Nanobody design against an RNA-binding S4 domain-containing protein

The target is an RNA-binding S4 domain-containing protein from Eubacteriales: MKQQISIDTPFIRLCDLLKYSGAAETGGQAKLVIQSGEVLVNGEVCTMRGKKLYHGDVAAYGGAEYEVCAPSSGSPAPEDPDTAAQPNTPHAGT

The starting nanobody, numbered sequentially along its chain, is: QVQLQESGGGLVQAGGSLRVSCAASGRIDSSYAMAWFRQAPGKEREFLAAMVKPGIKIYGDSVRGRFTISRDYAKNSVDLQLDGLRPEDTAVYYCAAWRIDRSRLSEAAVEYWGQGTQVTVSS

In silico complex, binder last:
């Protein structure tokens, strides 16, 4: 099973990913499974519960995969219409 | 008497688009995650998408980039944009909410359910 975790920040911490995806019921459970070596990040065991996951990173646990989708670091062009374009006429030059 | 009320369902042709909306009462504020599920005839209820907290969205495998969740915290509503609809997407679409500190997407963690809105996709 695969899920996509779409964030509007540059990263999400591994423990938060497991908690918010429902892979772990609590932050304490997330800590336990990470520290026991049951979680992979990009195919390699990760025991750092605070590991930052960026766009394209994949966490795997319990037969499921969670792919992070994030804006690139420092990118000014998010998909959010409130930040992507101004509805006013642009040749007024604000 | 907190309520979730869906709208925007209806009949649409295959390949078409539809937007379903869910209005939440004031008790359901930014401390709640909101999500969409669906249940097709003869199938179990299926998770589609969640807005867990500002800036964190989760999509199930079945949406495959066709569905987009958005949430307007000022209007206290959550929408699901349904694009590229197929007859297999015919289902009742349910709005759901739970407190963010639960951090679960299972039906057992859902605190509030809407009544559902029917989406029917004709071939």
């Amino acid at each position: 099973m695969k899920q996509q975790i779409s964030i509007d920040t540059p990263f999400i911490r591994l423990c938060d990913l497991l908690k918010y995806s429902g892979a772990a019921e609590t932050g304490g459970q997330a800590k336990l499974v990470i520290q026991s070596g049951e979680v992979l990040v990009n195919g390699e065991v990760c025991t750092m519960r605070g590991k930052k996951l960026y766009h394209g990173d994949v966490a795997a646990y319990g037969g499921a995969e969670y792919e992070v989708c994030a804006p690139s670091s420092g990118s000014p062009a998010p998909e959010d219409p409130d930040t992507a374009a101004q509805p006013n006429t642009p040749h007024a030059g604000t | 008497q907190v309520q979730l009320q869906e709208s925007g369902g209806g009949l649409v042709q295959a390949g078409g688009s539809l937007r379903v909306s869910c209005a939440a009462s004031g008790r359901i504020d930014s401390s709640y995650a909101m999500a969409w599920f669906r249940q097709a005839p003869g199938k179990e209820r299926e998770f589609l998408a969640a807005m867990v907290k500002p800036g964190i969205k989760i999509y199930g495998d079945s949406v495959r980039g066709r569905f987009t969740i958005s949430r307007d915290y000022a209007k206290n509503s959550v929408d699901l944009q349904l694009d590229g609809l197929r007859p297999e997407d015919t289902a009742v679409y349910y709005c759901a909410a739970w407190r963010i500190d639960r951090s679960r997407l299972s039906e057992a963690a859902v605190e509030y359910w809407g009544q559902g809105t029917q989406v029917t996709v004709s071939s």

All structures and binding outcomes here are computed, not measured.

Round 1 makes two swaps in the nanobody's CDR2, Pro54 to Glu and Lys57 to Arg. Pro54 has no steady contact with the target, while Lys57 hydrogen-bonds backbone to backbone with target Ser6. Against the starting design, the pair is predicted to give a better binder, and it becomes the template for further swaps. Arg57 keeps the backbone bond and adds a salt bridge to target Asp8, whereas Glu54 makes no lasting contact. The salt bridge is the likelier source of the gain, though neither swap is tested alone.

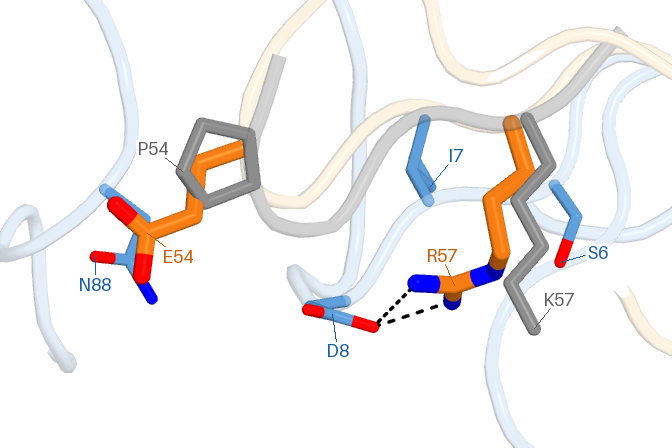
Lys57 to Arg and Pro54 to Glu with target Ser6, Ile7 and Asp8, showing old side chains in gray, new ones in orange and target residues in blue. Only one of the repeated predictions is pictured each time, with dashes for its possible hydrogen bonds; a bond that most other predictions lack is treated as absent in the text.

Round 2 swaps Lys53 to Asp in CDR2, where the lysine lies against target Tyr20. The predicted result is a large setback, and the template stands. The variant has no reliable modelled pose. Aspartate reverses the charge and lacks the long carbon chain that lysine can lay along an aromatic ring, and either difference could matter.

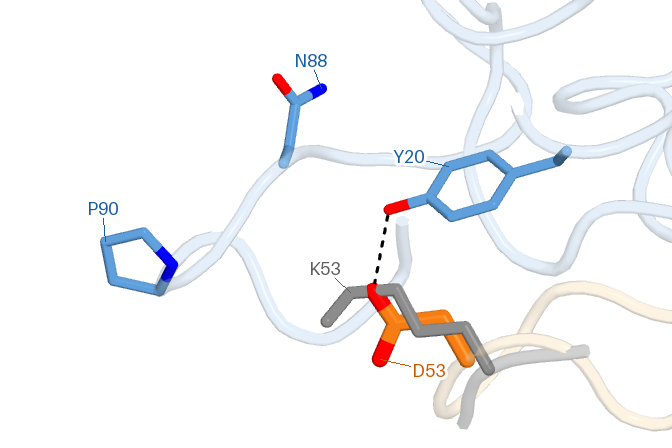
Lys53 to Asp, with target Tyr20, Asn88 and Pro90.

Round 3 combines Val52 to Ala with Ile58 to Leu, both in CDR2. Val52 touches target Tyr20, and Ile58 sits against target Gln3, Ile5 and Ser21. The pair appears detrimental to predicted binding and is dropped. Ala52 still reaches Tyr20, while Leu58 keeps Ile5 and Ser21 but loses Gln3. New contacts from the nanobody's Arg64, against target Gln4 and in a salt bridge with target Glu67, do not compensate. Looser packing at either swapped position may be responsible.

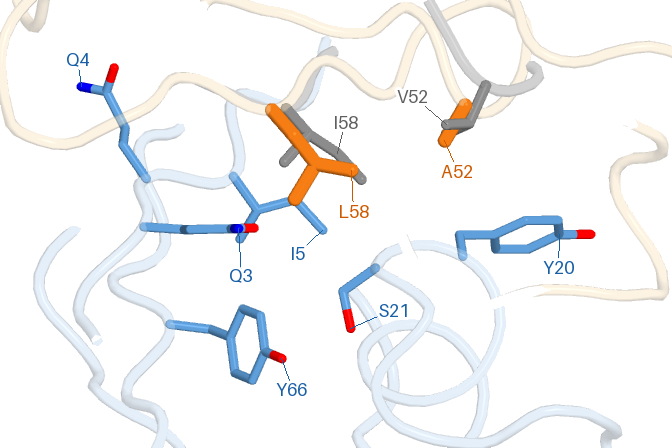
Val52 to Ala and Ile58 to Leu, with target Gln3, Ile5, Tyr20 and Ser21.

Round 4 swaps Gly55 to Glu and Arg57 to Leu. Gly55 forms a backbone-to-backbone hydrogen bond with target Asp8, and Arg57 has its backbone bond to target Ser6 and its salt bridge to Asp8. Against the template, the pair is predicted to leave a much poorer binder, so neither is kept. The complex can no longer be modelled with confidence. Together the swaps remove a positive charge and add a negative one near Asp8, a plausible double penalty.

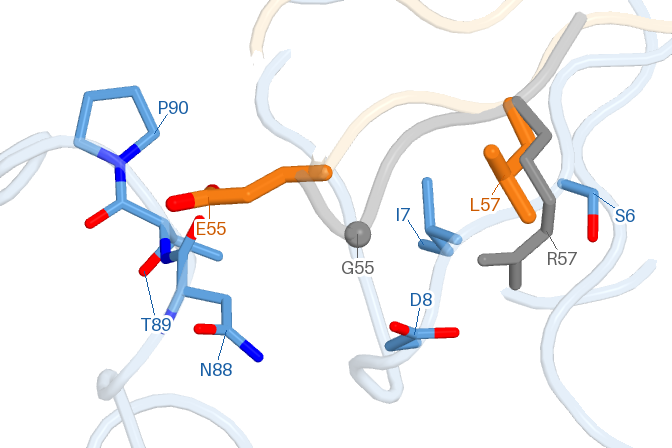
Gly55 to Glu and Arg57 to Leu laid onto the template's pose, with target Ser6, Ile7 and Asp8.

Round 5 pairs Lys53 to Leu with Arg57 to Leu, replacing the side chains that meet target Tyr20 and Asp8, respectively. In summary, the prediction is a severe setback, and the template is unchanged. No dependable pose emerges. Leucine offers neither the charge nor the reach of the original residues, but this round cannot say which position suffers more.

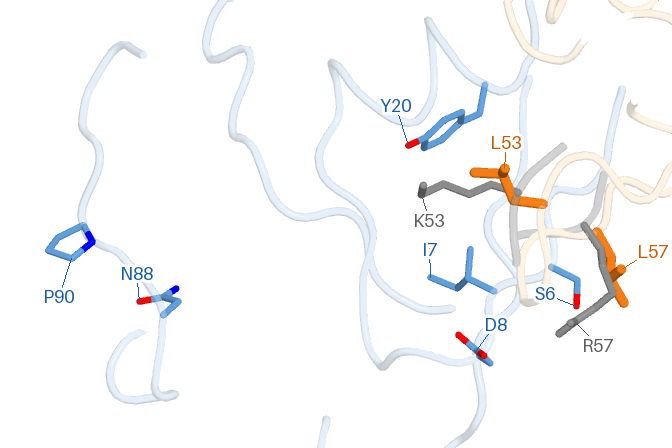
Lys53 to Leu and Arg57 to Leu, with target Ser6, Asp8 and Tyr20.

Round 6 swaps Gly55 to Ser and Ile58 to Trp. The glycine bonds to the backbone of target Asp8, and the isoleucine rests on target Gln3, Ile5 and Ser21. The combination appears highly detrimental in the model and is discarded. Where the variant would sit is uncertain. Tryptophan may be too bulky for this site, or serine may restrict a backbone shape that glycine allows.

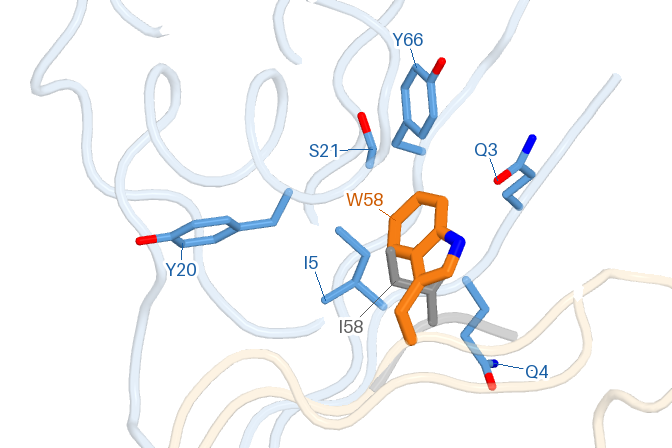
Ile58 to Trp, with target Gln3, Ile5, Tyr20 and Ser21.

Round 7 makes the Arg57 to Leu swap alone, at the position that bonds to the backbone of target Ser6 and pairs with target Asp8. It is predicted to leave a far poorer binder than the template, which stays in place. Again there is no trustworthy pose. Leucine could in principle make the same backbone bond, so the site probably wants a long, positive side chain such as lysine or arginine. This swap could by itself account for the losses in rounds 4 and 5, so those rounds say little about its partners.

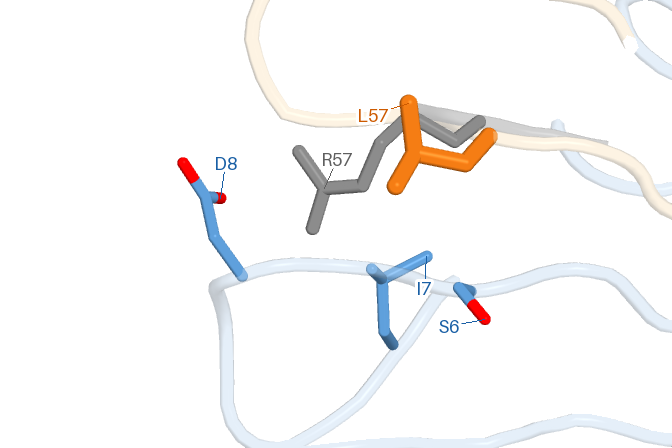
Arg57 to Leu, with target Ser6, Ile7 and Asp8.

Round 8 swaps Tyr59 to Asp. This CDR2 tyrosine hydrogen-bonds backbone to backbone with target Gln4 and packs against target Ser6. The computed verdict is a major setback, and the swap is not kept. The model finds no convincing placement. Aspartate removes the ring and favors an extended strand less than tyrosine does, which may undermine the pairing with the target's strand.

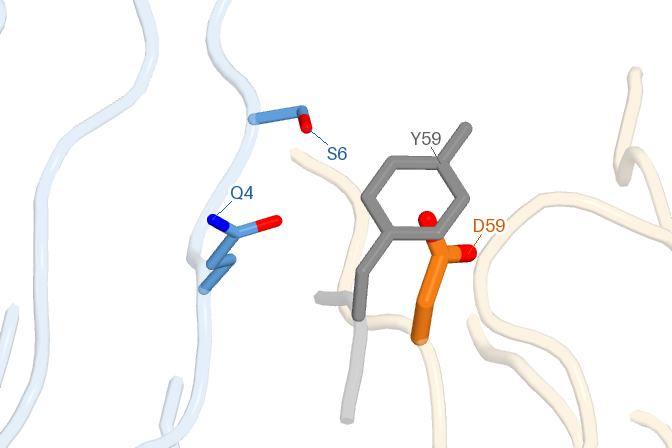
Tyr59 to Asp, with target Gln4 and Ser6.

Round 9 moves to CDR3 with Arg104 to Met. The arginine lies against target Glu25 and forms a salt bridge with it. The swap appears inconsequential for predicted binding, and the template keeps Arg104. Methionine retains the packing without the salt bridge. Elsewhere, the nanobody's Lys53 hydrogen-bonds to target Tyr20, its Tyr59 touches target Gln4, and its Arg64 pairs with target Glu67. Either the charge at 104 contributes little or these contacts offset its loss.

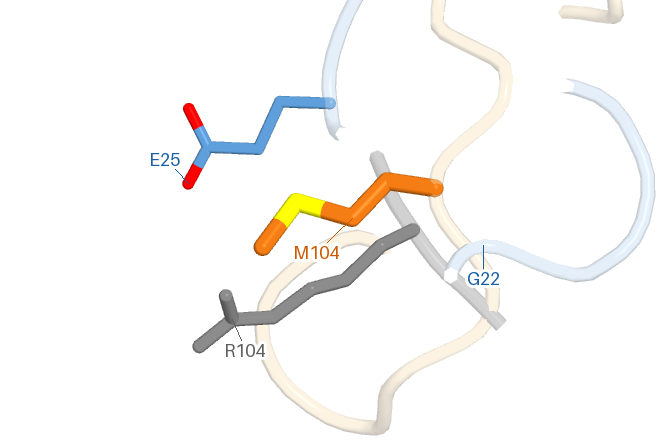
Arg104 to Met, with target Gly22 and Glu25.

Round 10 swaps Ile58 to Val, shortening the side chain that meets target Gln3, Ile5 and Ser21. Against the template, this is predicted to give a better binder, and Val58 is carried forward. Valine touches only Ile5 in this model, so added contact does not explain the gain. It keeps the branching near the backbone that suits a strand, and its smaller size may let the two chains settle together more easily.

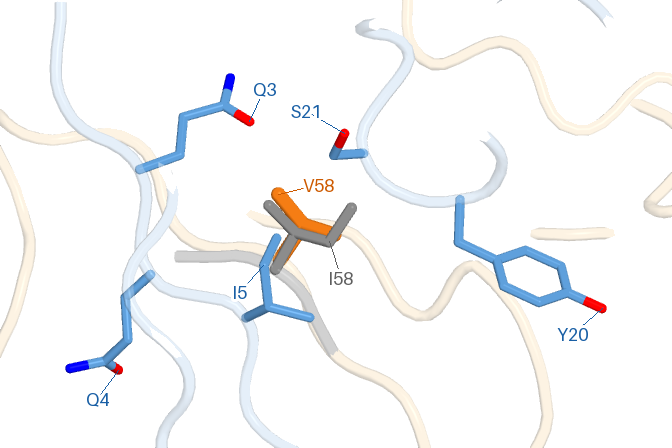
Ile58 to Val, with target Gln3, Ile5 and Ser21.

Round 11 combines Val58 to Ser with Leu105 to Thr in CDR3. Val58 packs against target Ile5, and Leu105 against target Ser21. The pair is a predicted setback and is not adopted. Ser58 gives up Ile5 for a hydrogen bond to target Gln3, Thr105 only grazes target Gly22, and the nanobody's Arg104 loses its salt bridge to target Glu25. The new polar bond probably cannot repay the lost packing, although the cost cannot be divided between the swaps.

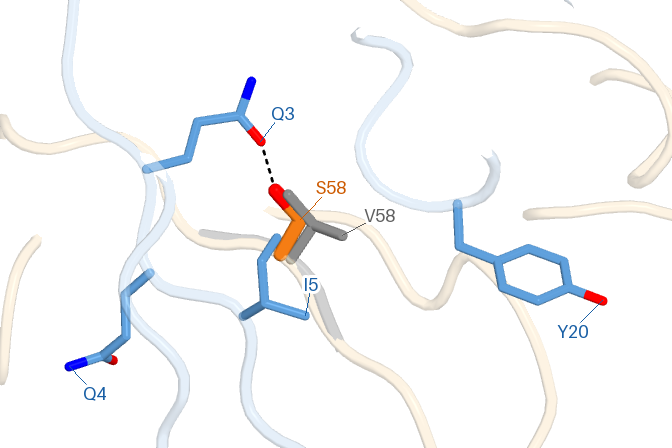
Val58 to Ser, with target Gln3, Gln4 and Ile5.

Round 12 swaps Gly55 to Arg alone, where the nanobody's backbone bonds to that of target Asp8. The change appears strongly detrimental to computed binding, and glycine stays. No credible pose is found, even though a positive side chain might seem to suit the nearby aspartate. As the serine and glutamate variants also fare badly, albeit with partner swaps, the position likely needs glycine's small size or backbone freedom.

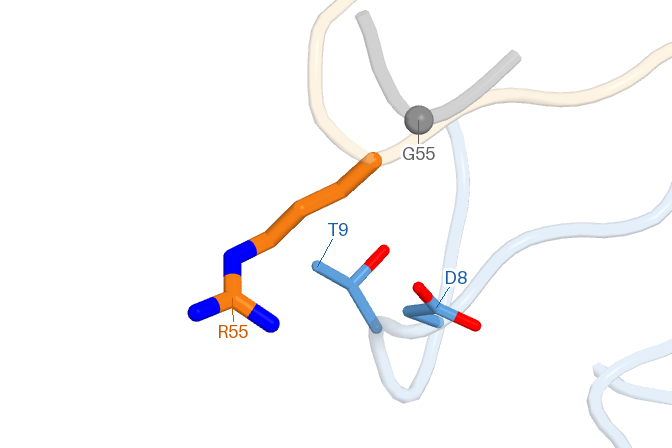
Gly55 to Arg, with target Asp8 and Thr9.

Round 13 swaps Arg57 to His and Arg104 to Phe. In the current template, Arg57 packs against and hydrogen-bonds to target Ser6, alongside its backbone bond there and its salt bridge to target Asp8. Arg104 packs and pairs with target Glu25. The predicted binder is much poorer than the template, so both arginines remain. The variant cannot be placed reliably. Histidine is shorter than arginine and mostly uncharged, making position 57 the likelier cause, but phenylalanine may contribute too.

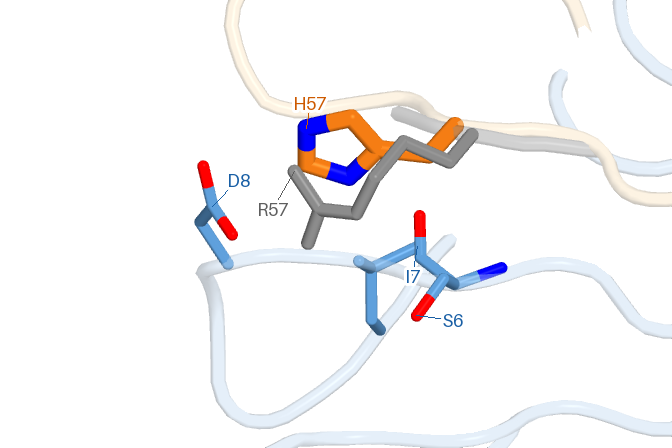
Arg57 to His, with target Ser6, Ile7 and Asp8.

Round 14 swaps Asp101 to Ser, at a CDR3 position with no consistent target contact. The model's verdict is a setback, and Asp101 is retained. Serine makes no steady contact either, so the interface offers no explanation. The aspartate may help hold the loop in shape.

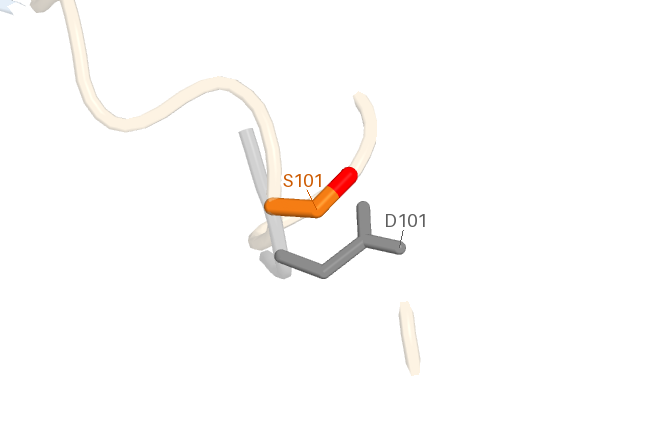
Asp101 to Ser, with no target residue close enough to be drawn.

Round 15 swaps Leu105 to His, replacing the side chain that rests on target Ser21. This appears detrimental to predicted binding, and the template holds. Histidine still touches Ser21, hydrogen-bonds to its backbone, and both packs against and hydrogen-bonds to target Gln3. Those additions do not explain the loss. Polar groups must shed water to bind, so nonpolar leucine may be the better fit, a reading consistent with the earlier threonine variant.

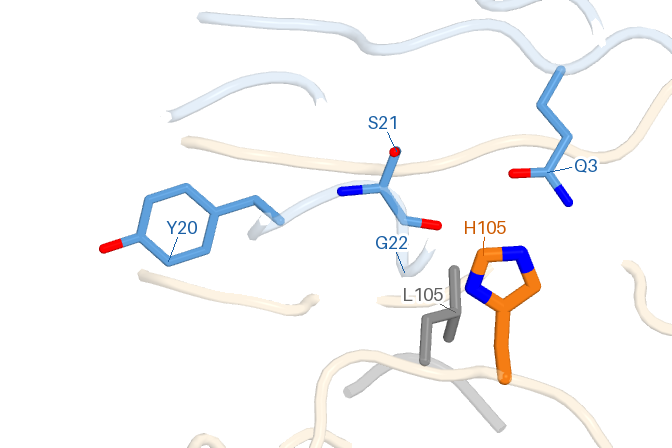
Leu105 to His, with target Gln3, Tyr20, Ser21 and Gly22.

Round 16 swaps Lys53 to Ser, again at the contact with target Tyr20. Against the template, it is predicted to leave a poorer binder, and it is set aside. Serine still touches Tyr20, and the loss is milder than with aspartate. A small neutral residue seems to preserve the pose while giving up the benefit of lysine's length or charge.

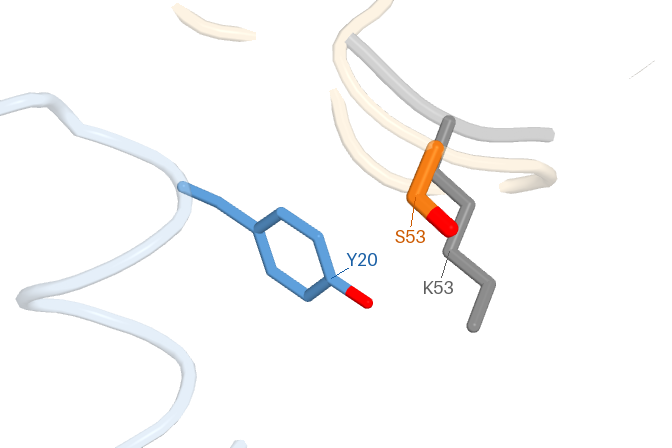
Lys53 to Ser, with target Tyr20.

Round 17 swaps Lys53 to Trp, putting a large ring where the lysine meets target Tyr20. The prediction comes out as a large setback, so Lys53 remains. The variant yields no well-defined complex, let alone evidence of ring stacking. Taken with the aspartate and serine results, this suggests that the site prefers a long, slender, positive side chain.

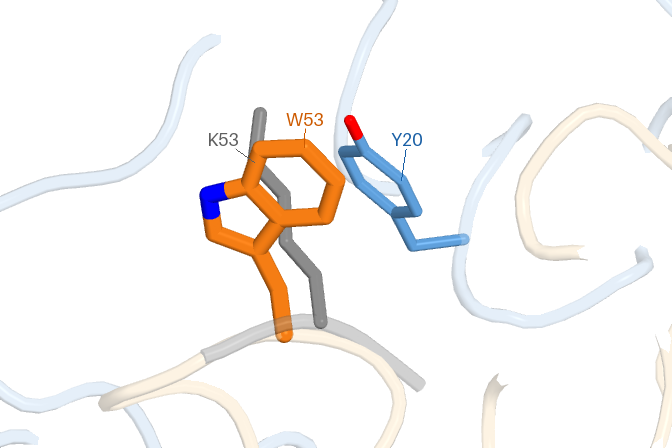
Lys53 to Trp laid onto the template's pose, with target Tyr20.

Round 18 swaps Ser103 to Gly in CDR3. The serine lies against Lys19 and Tyr20 in a target helix. The swap appears highly beneficial to predicted binding and joins the template. Gly103 has no steady target contact, but neighboring Arg104 gains a hydrogen bond to the backbone of target Gly22 while losing its salt bridge to target Glu25. Removing the side chain may relieve crowding or let the loop bend into a better position at the end of the helix.

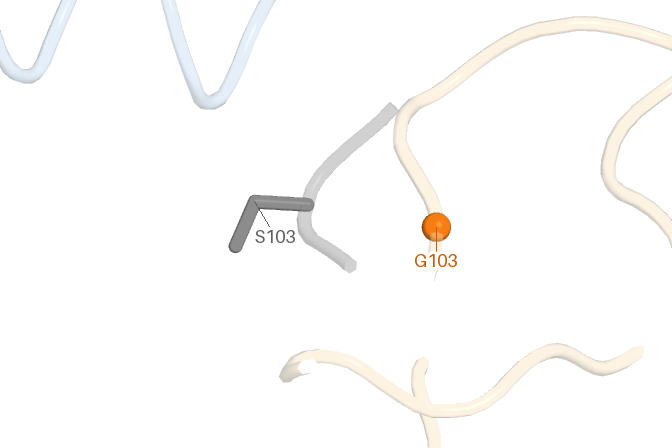
Ser103 to Gly, with the earlier nanobody laid onto the new pose and no target residue close enough to be drawn.

Round 19 swaps Gly55 to Asp and Arg104 to Trp. Gly55 holds its backbone bond to target Asp8, while Arg104 bonds to the backbone of target Gly22 and packs against both Gly22 and Glu25. Against the template, the pair is predicted to leave a far poorer binder and is rejected. No pose can be assigned with confidence. Every variant lacking Gly55 fares badly, so that swap may be sufficient, and the effect of tryptophan at 104 remains unresolved.

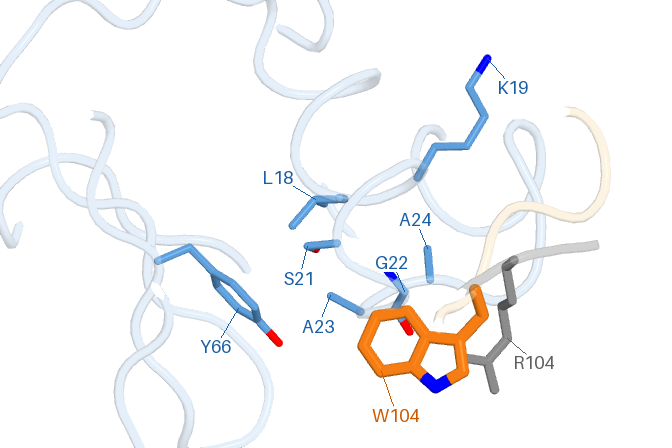
Arg104 to Trp laid onto the template's pose, with target Lys19, Ser21, Gly22 and Ala24.

The best design is the template from round 18, carrying Pro54 to Glu, Lys57 to Arg, Ile58 to Val and Ser103 to Gly. Its interface is modelled confidently, and it is predicted to bind far better than the starting nanobody. Its sequence is: QVQLQESGGGLVQAGGSLRVSCAASGRIDSSYAMAWFRQAPGKEREFLAAMVKEGIRVYGDSVRGRFTISRDYAKNSVDLQLDGLRPEDTAVYYCAAWRIDRGRLSEAAVEYWGQGTQVTVSS

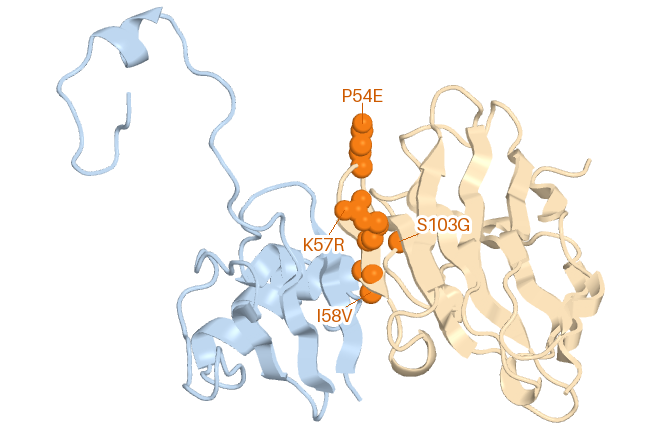
The whole final complex, with the target in pale blue, the nanobody in pale orange and side chains that differ from the start as orange spheres.

The predictions favor a binder whose CDR2 runs alongside the target's N-terminal strand, with the backbones of Gly55, Arg57 and Tyr59 bonding to target Asp8, Ser6 and Gln4. Along this stretch they prefer glycine at 55, a long basic residue at 57 (probably arginine, for its salt bridge to Asp8), a compact branched hydrophobe at 58 against target Ile5, and tyrosine over aspartate at 59. Target Tyr20 is the other center of the interface, surrounded by the nanobody's Val52, Lys53 and Ile56. Lysine is the best residue tried at 53, while Val52 is never varied alone and Ile56 is untested.

In CDR3, the predictions favor glycine at 103, leucine at 105 against target Ser21, and keeping Asp101 despite its lack of steady contact. Arg104 serves at target Gly22 and Glu25, though its salt bridge seems dispensable, and methionine is tolerated in an earlier template. The models argue against any side chain at 55, leucine at 57, acidic residues at 53 or 59, and a bulky ring at 53. They also caution against trading nonpolar packing for extra hydrogen bonds, since on this target a better-fitting loop appears to matter more than added contacts.